# Designing a nanobody against a SpoU-type methyltransferase

An aspartate sits in a surface loop of the target, a bacterial tRNA/rRNA methyltransferase SpoU type domain-containing protein, offering a binder both a negative charge and an accessible backbone. All structures and binding effects described here are computed, and none has been measured.

Target sequence: MKKYVILHNIRSRHNVGAIFRTCDGAGVSKIFLTGYTPAPIDRFGRVVGEIKKTSLGASEMVEWEQTDDARSIIRLLQDKGAIVVAVEQAPNSISLYDFDEPKNIAYVFGNEITGVESEVLAECDGIIEIPMAGQKESLNVSSTVAIVLFQKPA

Starting nanobody: EVQLLESGGGLVQPGGSLRLSCAASGFTINNYHMSWVRQAPGKGPEWVSGILRGVDNTYYAASVKGRFTISRDNSKNTLYLQMNSLRAEDTAVYYCAREKQLFSSGIGEPRGQGTLVTVSS

The two are predicted to dock like this:
């Protein structure tokens, strides 16, 4: 089983750090930081302290890669045999509770406010969502990652 | 040329079974997500079941889960839908469809002409 996470246009260093910690706990093989998602190392080679702190050091334990183009990473993972799904509230999504997770999977998570843009969604193999019972239509992205990555008991 | 040909439909009593087939040509079905979609008279299309490209993970609409089984035979380039415990509400024209994306649209392109399933006493 190989799991990959694509963090596309995540704004918050705090969210990125929390997601790194969650990915370490879930045994994620690699995190792709796409678009303007901040990386644990800045352009000058310096550690981004907020990400290291919020990840409790997981930002130094989980493999990651930074690139501008989410669509290229999606295609690359698909060519290697991964199923790539976006996690998004959308009319054409399927429920996480109906999703049987493939052995080789990548999840795309998007911007805290605007989600994943249509061009990136169109490249994915599909869209899954976490059904909401209350008044809020979305969760914080770090919470969404945790729910998705721990959908099955360890 | 991409073609899909559904077969195996017919008249069956409630509680009965049918096996639908979808012969594909012009492409390798294992390289694409494949689905079954049905359209009852006077209704819009309804996604029924799907199978992922390259792996054996399968998915079902709540209305058919536990009764229907999708499968794929790569050596025959053919998709199947085994339908058990049929009900009157399963009456529809059934289409197989090649999908770029997982199942959420309920409508794929290309698709075949369909095969009619009628469940009636």
């Amino acid at each position: 089983m190989k799991k990959y996470v694509i963090l596309h246009n995540i704004r918050s260093r705090h969210n990125v750090g929390a997601i790194f910690r969650t990915c370490d706990g879930a045994g994620v093989s690699k995190i792709f930081l796409t678009g303007y998602t901040p990386a644990p190392i800045d352009r000058f080679g310096r550690v981004v302290g907020e990400i290291k702190k919020t990840s409790l050091g997981a930002s130094e334990m989980v493999e990651w890669e930074q690139t501008d183009d989410a669509r290229s990473i999606i295609r690359l993972l698909q060519d290697k045999g991964a199923i790539v799904v976006a996690v998004e509230q959308a009319p054409n999504s399927i429920s996480l509770y109906d999703f049987d997770e493939p052995k080789n999977i990548a999840y795309v998570f998007g911007n805290e406010i605007t989600g994943v843009e249509s061009e990136v969604l169109a490249e994915c193999d599909g869209i899954i969502e976490i059904p909401m019972a209350g008044q809020k239509e979305s969760l914080n992205v770090s919470s969404t990652v945790a729910i998705v990555l721990f959908q099955k008991p360890a | 040329e991409v073609q899909l040909l559904e077969s195996g439909g017919g008249l069956v009593q409630p509680g009965g079974s049918l096996r639908l087939s979808c012969a594909a040509s012009g492409f390798t079905i294992n390289n694409y997500h494949m689905s079954w979609v049905r359209q009852a008279p006077g209704k819009g299309p309804e996604w029924v079941s799907g199978i992922l490209r390259g792996v054996d993970n399968t998915y079902y609409a709540a209305s058919v889960k536990g009764r229907f089984t999708i499968s794929r035979d790569n050596s025959k380039n053919t998709l199947y839908l085994q339908m058990n415990s049929l009900r009157a509400e399963d009456t529809a024209v059934y289409y197989c469809a090649r999908e770029k994306q997982l199942f959420s649209s309920g409508i794929g392109e290309p698709r075949g002409q369909g095969t009619l399933v009628t469940v009636s006493s």

Numbering is sequential along each chain and follows no antibody scheme. The aspartate is target Asp125. At the start, binder His33 hydrogen-bonds to it, Arg53 forms a salt bridge with it, Gln101 rests against it, and Leu102 pairs with it backbone to backbone. Binder Asn57 and Tyr59 reach another loop, around target Asp100.

Each variant is built on and compared with the best design so far, called the reference.

## 1. H33N

Problem: What happens when H33N puts a smaller polar side chain in CDR1?

Solution: The variant ranks higher and becomes the reference. Binder Asn33 keeps the hydrogen bond to target Asp125 without the histidine's packing. New contacts appear from binder Arg53, Lys100 and Gln101 to target Gln78, Glu123 and Asn92, respectively. The compact amide may let neighbouring loops settle closer.

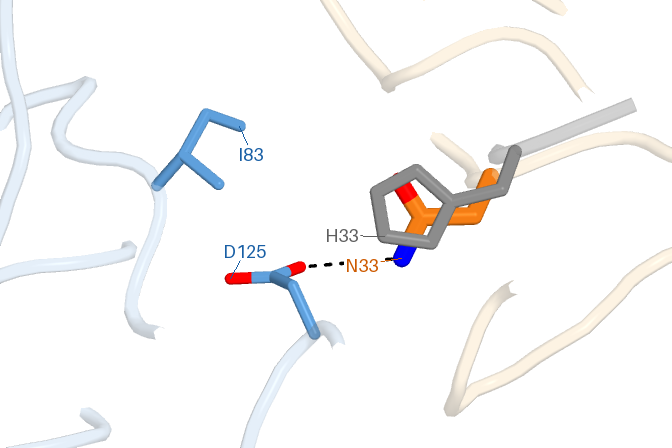
H33N is shown with the old side chain gray, the new one orange, and target Ile83 and Asp125 blue. Throughout, dashed lines are the polar contacts of just the one model drawn; the discussion ignores those that don't recur across predictions.

## 2. L52Y, Y59R, K100I, Q101H

Problem: How do L52Y and Y59R in CDR2 fare alongside K100I and Q101H in CDR3?

Solution: They are predicted to be very harmful and are dropped. Binder Tyr52 touches more surface, but the pose shifts. Binder His101 loses the glutamine's hydrogen bonds to target Asn92, Leu121 and Cys124, and binder Arg59 leaves target Phe99 and Asp100. The backbone pairing with target Asp125 also breaks, so lost polar contacts probably outweigh the added packing.

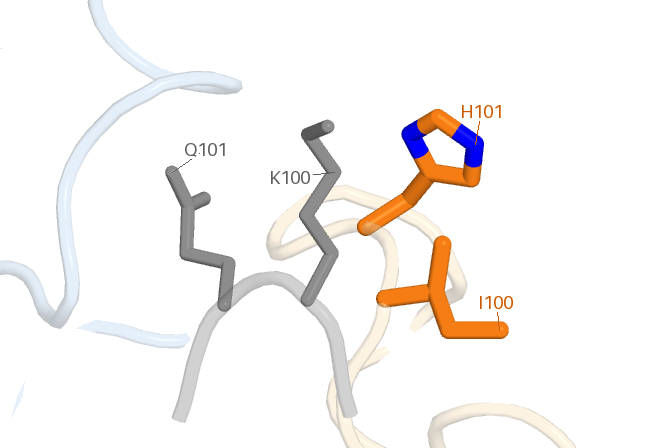
Q101H and K100I are shown with the old binder laid onto the new pose.

## 3. N57H

Problem: What does N57H do in CDR2?

Solution: It is expected to reduce affinity, so Asn57 stays. The asparagine hydrogen-bonds to the side chain and backbone of target Asp100. Histidine merely leans on that residue and bonds to the backbone of target Glu101 instead, which suggests that the small amide matches this loop better.

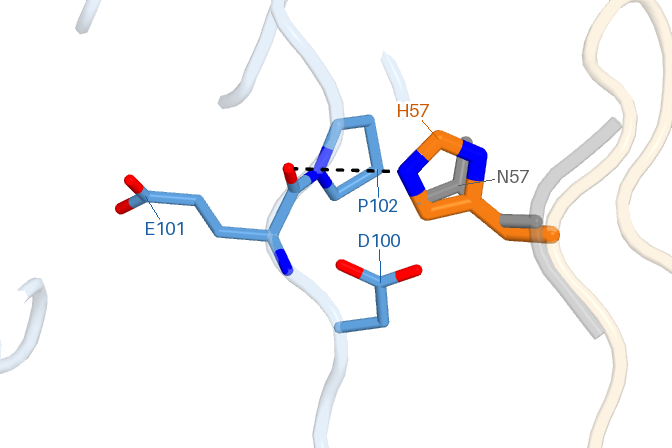
N57H appears beside target Asp100, Glu101 and Pro102.

## 4. V55F, N57Y, F103W

Problem: How do the larger aromatic side chains of V55F, N57Y and F103W affect the design?

Solution: This variant ranks lower and is set aside. Binder Phe55 meets target Ile83, and binder Trp103 bonds to the backbones of target Asn92 and Ile127. Binder Tyr57, however, gives up the hydrogen bonds to target Asp100. That loss echoes variant 3, although its share of the outcome is not isolated.

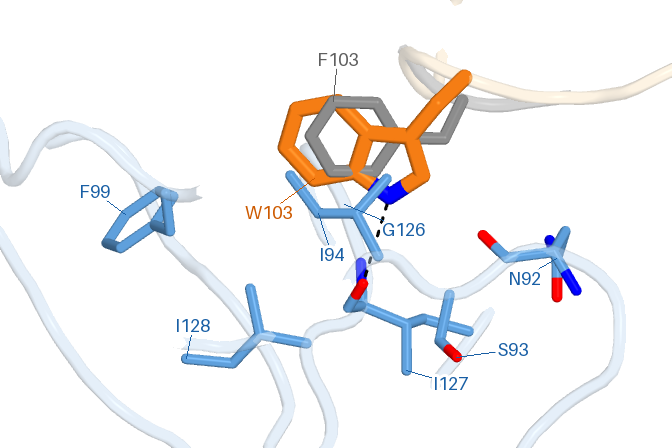
F103W is shown among target residues including Asn92, Ile94, Phe99 and Ile127.

## 5. I29V, N57T, Q101N

Problem: What follows from the modest chemical changes I29V, N57T and Q101N?

Solution: They are expected to reduce affinity greatly, and the reference stands. Binder Thr57 makes no hydrogen bond to target Asp100, while binder Asn101 touches only target Gly126, losing the glutamine's hydrogen bonds. Binder position 29 stays off the interface. Loosening CDR2 and CDR3 together plausibly explains the drop.

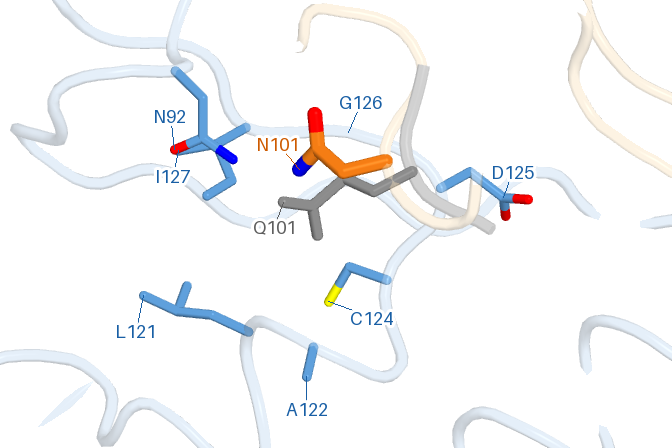
Q101N appears with target residues including Asn92, Leu121, Cys124 and Gly126.

## 6. L52F, E99L, F103Q

Problem: Where does a variant with L52F, E99L and F103Q rank?

Solution: It ranks higher, and all three replacements enter the reference. Binder Phe52 keeps contact with target Ile83 and extends to Asp125. Binder Gln103 bonds to the backbone of target Asn92, as a phenyl ring cannot, although binder Gln101 loses its own bond to Asn92. Binder Leu99 makes no lasting contact. Broader packing and the new bond may both contribute.

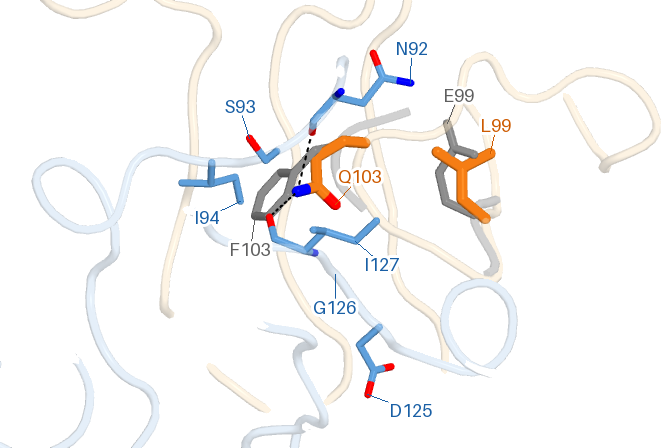
F103Q and E99L are drawn with target residues including Asn92, Ile94 and Ile127.

## 7. N30Y, Y59L, Q101N, S104L

Problem: What is the combined effect of N30Y, Y59L, Q101N and S104L?

Solution: The set is expected to enhance affinity and is carried forward as the reference. Binder Leu104 lies against target Leu121, Ala122 and Ile127, a hydrophobic patch the serine did not engage. Binder Leu59 loses target Asp100 but keeps Ile94 and Phe99. Meanwhile, binder Trp47 reaches target Ile94, and binder Phe52 reaches target Phe99 and Pro102. Binder Tyr30 has no steady partner.

Unlike in variant 5, binder Asn101 retains the bonds to the backbones of target Leu121 and Cys124, so its behaviour depends on context. Added hydrophobic contact is a likely source of the gain, but no single replacement can be credited.

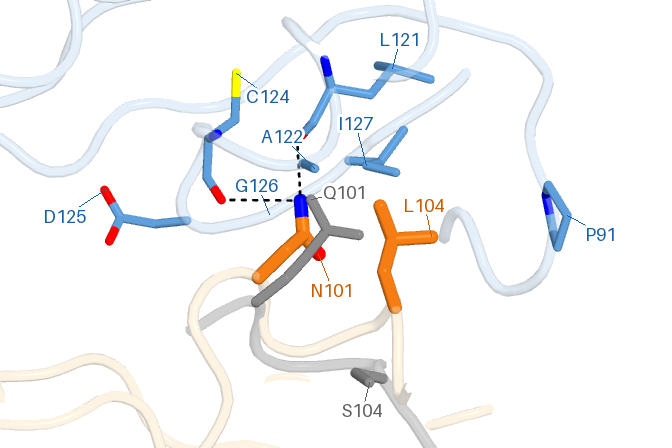
Q101N and S104L appear near target Leu121, Ala122, Cys124 and Ile127.

## 8. N101Q, Q103F, L104S, E109G

Problem: What happens when N101Q, Q103F and L104S restore starting CDR3 residues, together with E109G?

Solution: The variant ranks far lower and is discarded. Binder Ser104 abandons the hydrophobic patch, and binder Phe103 lacks the glutamine's hydrogen bonds to target Asn92 and Ile127. Binder Lys100 also loses a salt bridge to target Glu123. Binder Gln101 adds a bond to target Asn92, apparently too little compensation, and binder position 109 remains outside the interface.

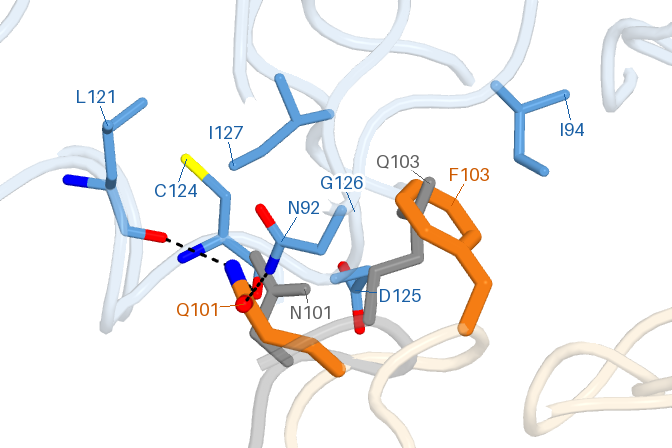
Q103F and N101Q are shown near target Asn92, Leu121, Cys124 and Ile127.

## 9. N33Y, T58K, Q103V

Problem: How does the design respond to N33Y, T58K and Q103V, one in each CDR?

Solution: The combination is predicted to be very harmful and is not kept. Binder Tyr33 loses the bond to target Asp125, binder Val103 loses those to target Asn92 and Ile127, and the nanobody shifts. Binder position 58 only grazes target Asp100 either way. Tyrosine may be too bulky for its place, while valine has no polar side chain to offer.

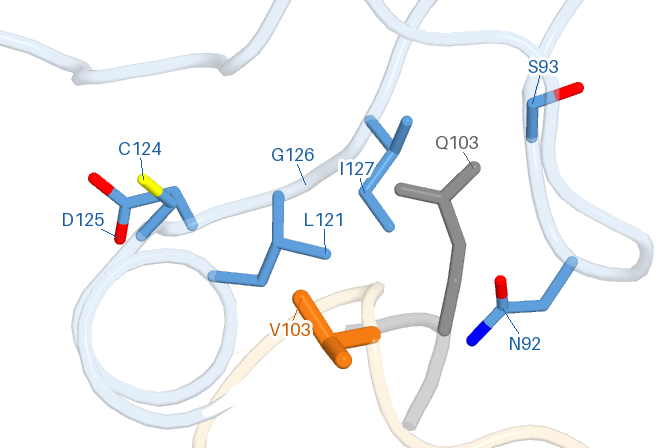
Q103V appears with target residues including Asn92, Gly126 and Ile127.

## 10. L59F

Problem: What does L59F do on its own?

Solution: It is expected to reduce affinity sharply, so Leu59 remains. Phenylalanine still touches target Ile94 and Phe99, but its neighbours suffer: binder Trp47 loses target Ile94, binder Phe52 loses target Pro102, and binder Asn57 loses a bond to the backbone of target Glu101. A ring may crowd this region, consistent with the packing that appears when Tyr59 is replaced in variant 7.

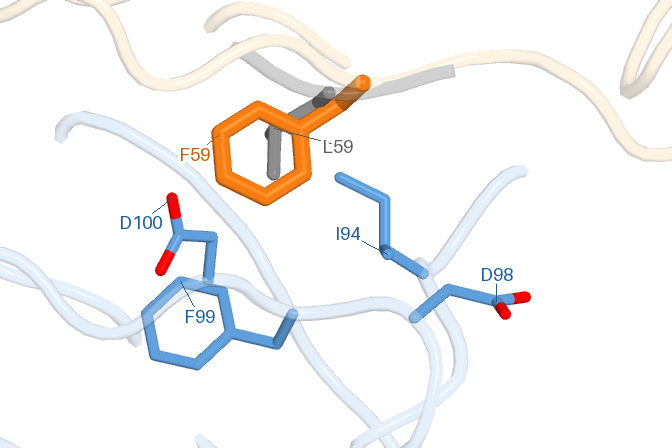
L59F is drawn beside target Ile94, Asp98, Phe99 and Asp100.

## 11. F52Q, R53Q, N101G, L102Y

Problem: How do F52Q, R53Q, N101G and L102Y fare together?

Solution: They rank far lower, leaving the reference unchanged. The variant cannot be placed reliably, so its contacts offer no explanation. In the reference, binder Phe52, Arg53 and Leu102 all engage target Asp125, with binder Asn101 bonded close by. Disturbing that whole cluster is a plausible cause.

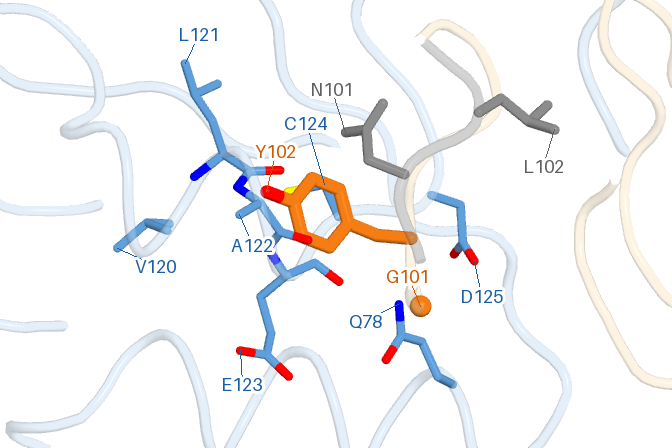
L102Y and N101G are laid onto the earlier design's pose near target Leu121, Cys124 and Asp125.

## 12. V55F, N101Y, Q103E

Problem: What comes of combining V55F, N101Y and Q103E?

Solution: These replacements are predicted to be very harmful and are rejected. No dependable binding geometry emerges. Tyrosine may not fit where binder Asn101 meets the target backbone, and binder Glu103 would bring negative charge toward an acidic surface while removing a hydrogen-bond donor.

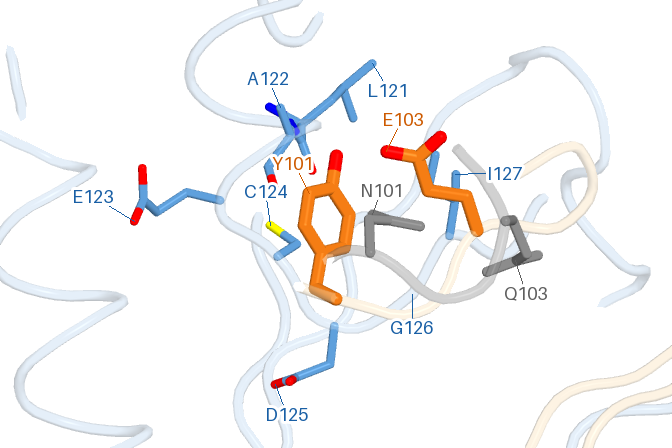
Q103E and N101Y are laid onto the earlier design's pose beside target Leu121 through Ile127.

## 13. F52I, R53G, L59H

Problem: How does CDR2 respond to F52I, R53G and L59H?

Solution: The variant ranks far lower, and the reference holds. Its position on the target is uncertain, so any explanation rests on the old contacts. Glycine cannot form binder Arg53's salt bridge to target Asp125, and the other replacements probably weaken the hydrophobic cover over target Phe99.

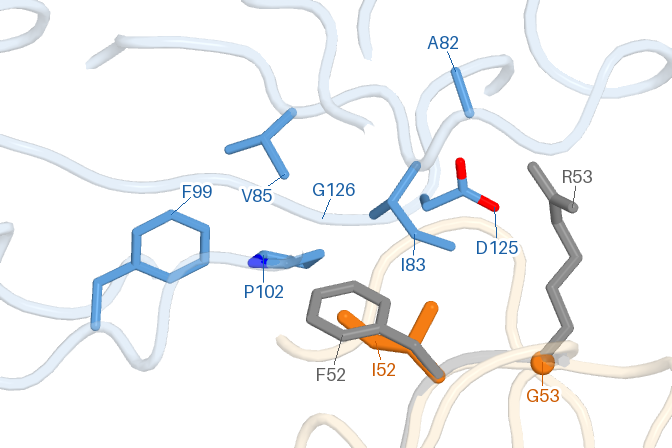
F52I and R53G are laid onto the earlier design's pose near target Ile83, Phe99 and Asp125.

## 14. Y30N, F52L, Q103F, L104S

Problem: What is the effect of the reversions Y30N, F52L, Q103F and L104S?

Solution: They are expected to reduce affinity greatly and are not adopted. Binder Leu52 falls short of target Phe99 and Asp125, binder Phe103 makes no hydrogen bonds, and binder Ser104 leaves the hydrophobic patch. Binder Asn101 also loses its bond to target Leu121, while binder position 30 still has no partner. The cost may be shared between CDR2 and CDR3.

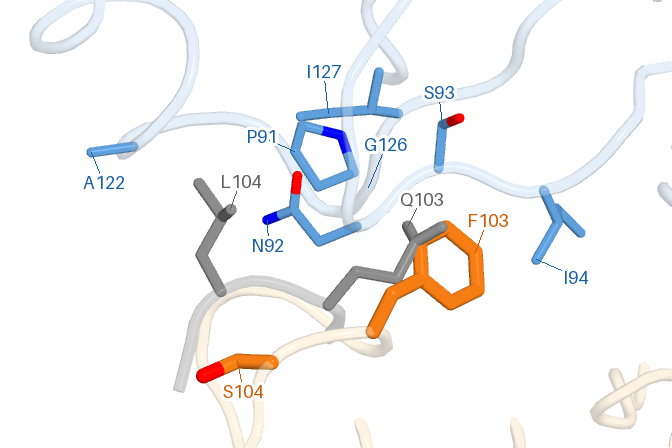
Q103F and L104S appear with target residues including Asn92, Ile94, Ala122 and Ile127.

## 15. N101Q, Q103F, L104S

Problem: How do N101Q, Q103F and L104S fare with binder Glu109 left in place?

Solution: The variant ranks far lower and is dropped, so E109G is not needed for a decline like that of variant 8. Binder Gln101 remains hydrogen-bonded, but binder Phe103 offers only packing and binder Ser104 just brushes target Asn92. Variants 8, 14 and 15 share Q103F and L104S, which implicates that pair without separating its members.

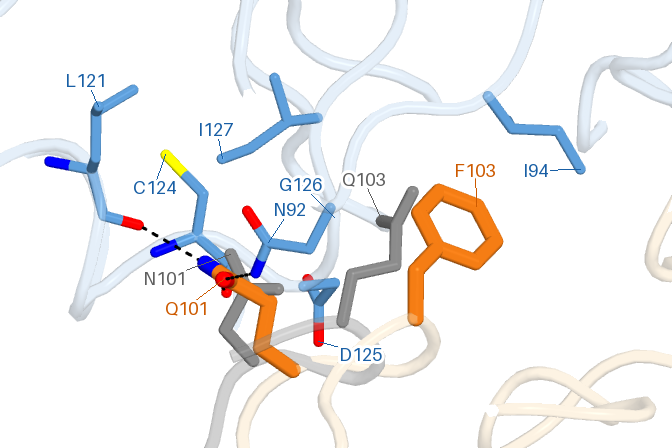
N101Q and Q103F are drawn near target Asn92, Ile94, Cys124 and Ile127.

## The resulting design

Variant 7 is the overall best and ranks far higher than the start. It carries N30Y, H33N, L52F, Y59L, E99L, Q101N, F103Q and S104L, and its interface is predicted with confidence.

Final sequence: EVQLLESGGGLVQPGGSLRLSCAASGFTIYNYNMSWVRQAPGKGPEWVSGIFRGVDNTLYAASVKGRFTISRDNSKNTLYLQMNSLRAEDTAVYYCARLKNLQLSGIGEPRGQGTLVTVSS

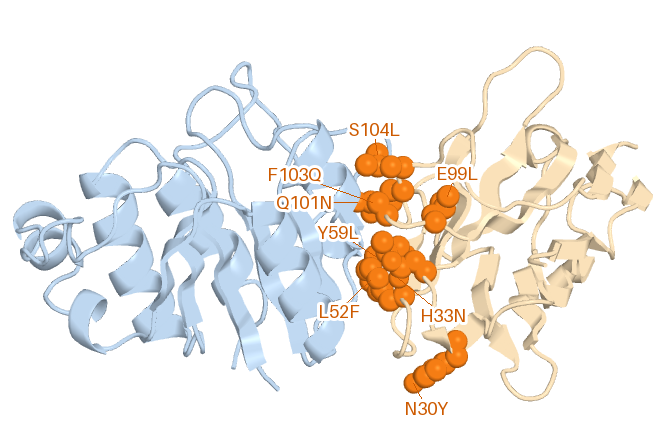
The whole complex shows the target in pale blue and the binder in pale orange, with side chains that differ from the start as orange spheres.

## What this target wants

The predictions favor surrounding target Asp125 with a small hydrogen-bonding side chain at binder position 33, a positive charge at 53 and the backbone of 102. They also favor amides facing exposed backbone: binder Asn57 at target Asp100 and Glu101, binder Asn101 at target Leu121 and Cys124, and binder Gln103 at target Asn92 and Ile127.

Around these polar contacts, the favored hydrophobic side chains are binder Phe52 over target Ile83, Phe99 and Pro102, binder Leu59 against target Ile94 and Phe99, and binder Leu104 on target Leu121, Ala122 and Ile127.

Single replacements argue against histidine at binder positions 33 and 57, and strongly against phenylalanine at 59. Combined replacements suggest, less directly, avoiding rings at binder position 101, removal of Arg53, and the joint loss of Gln103 and Leu104.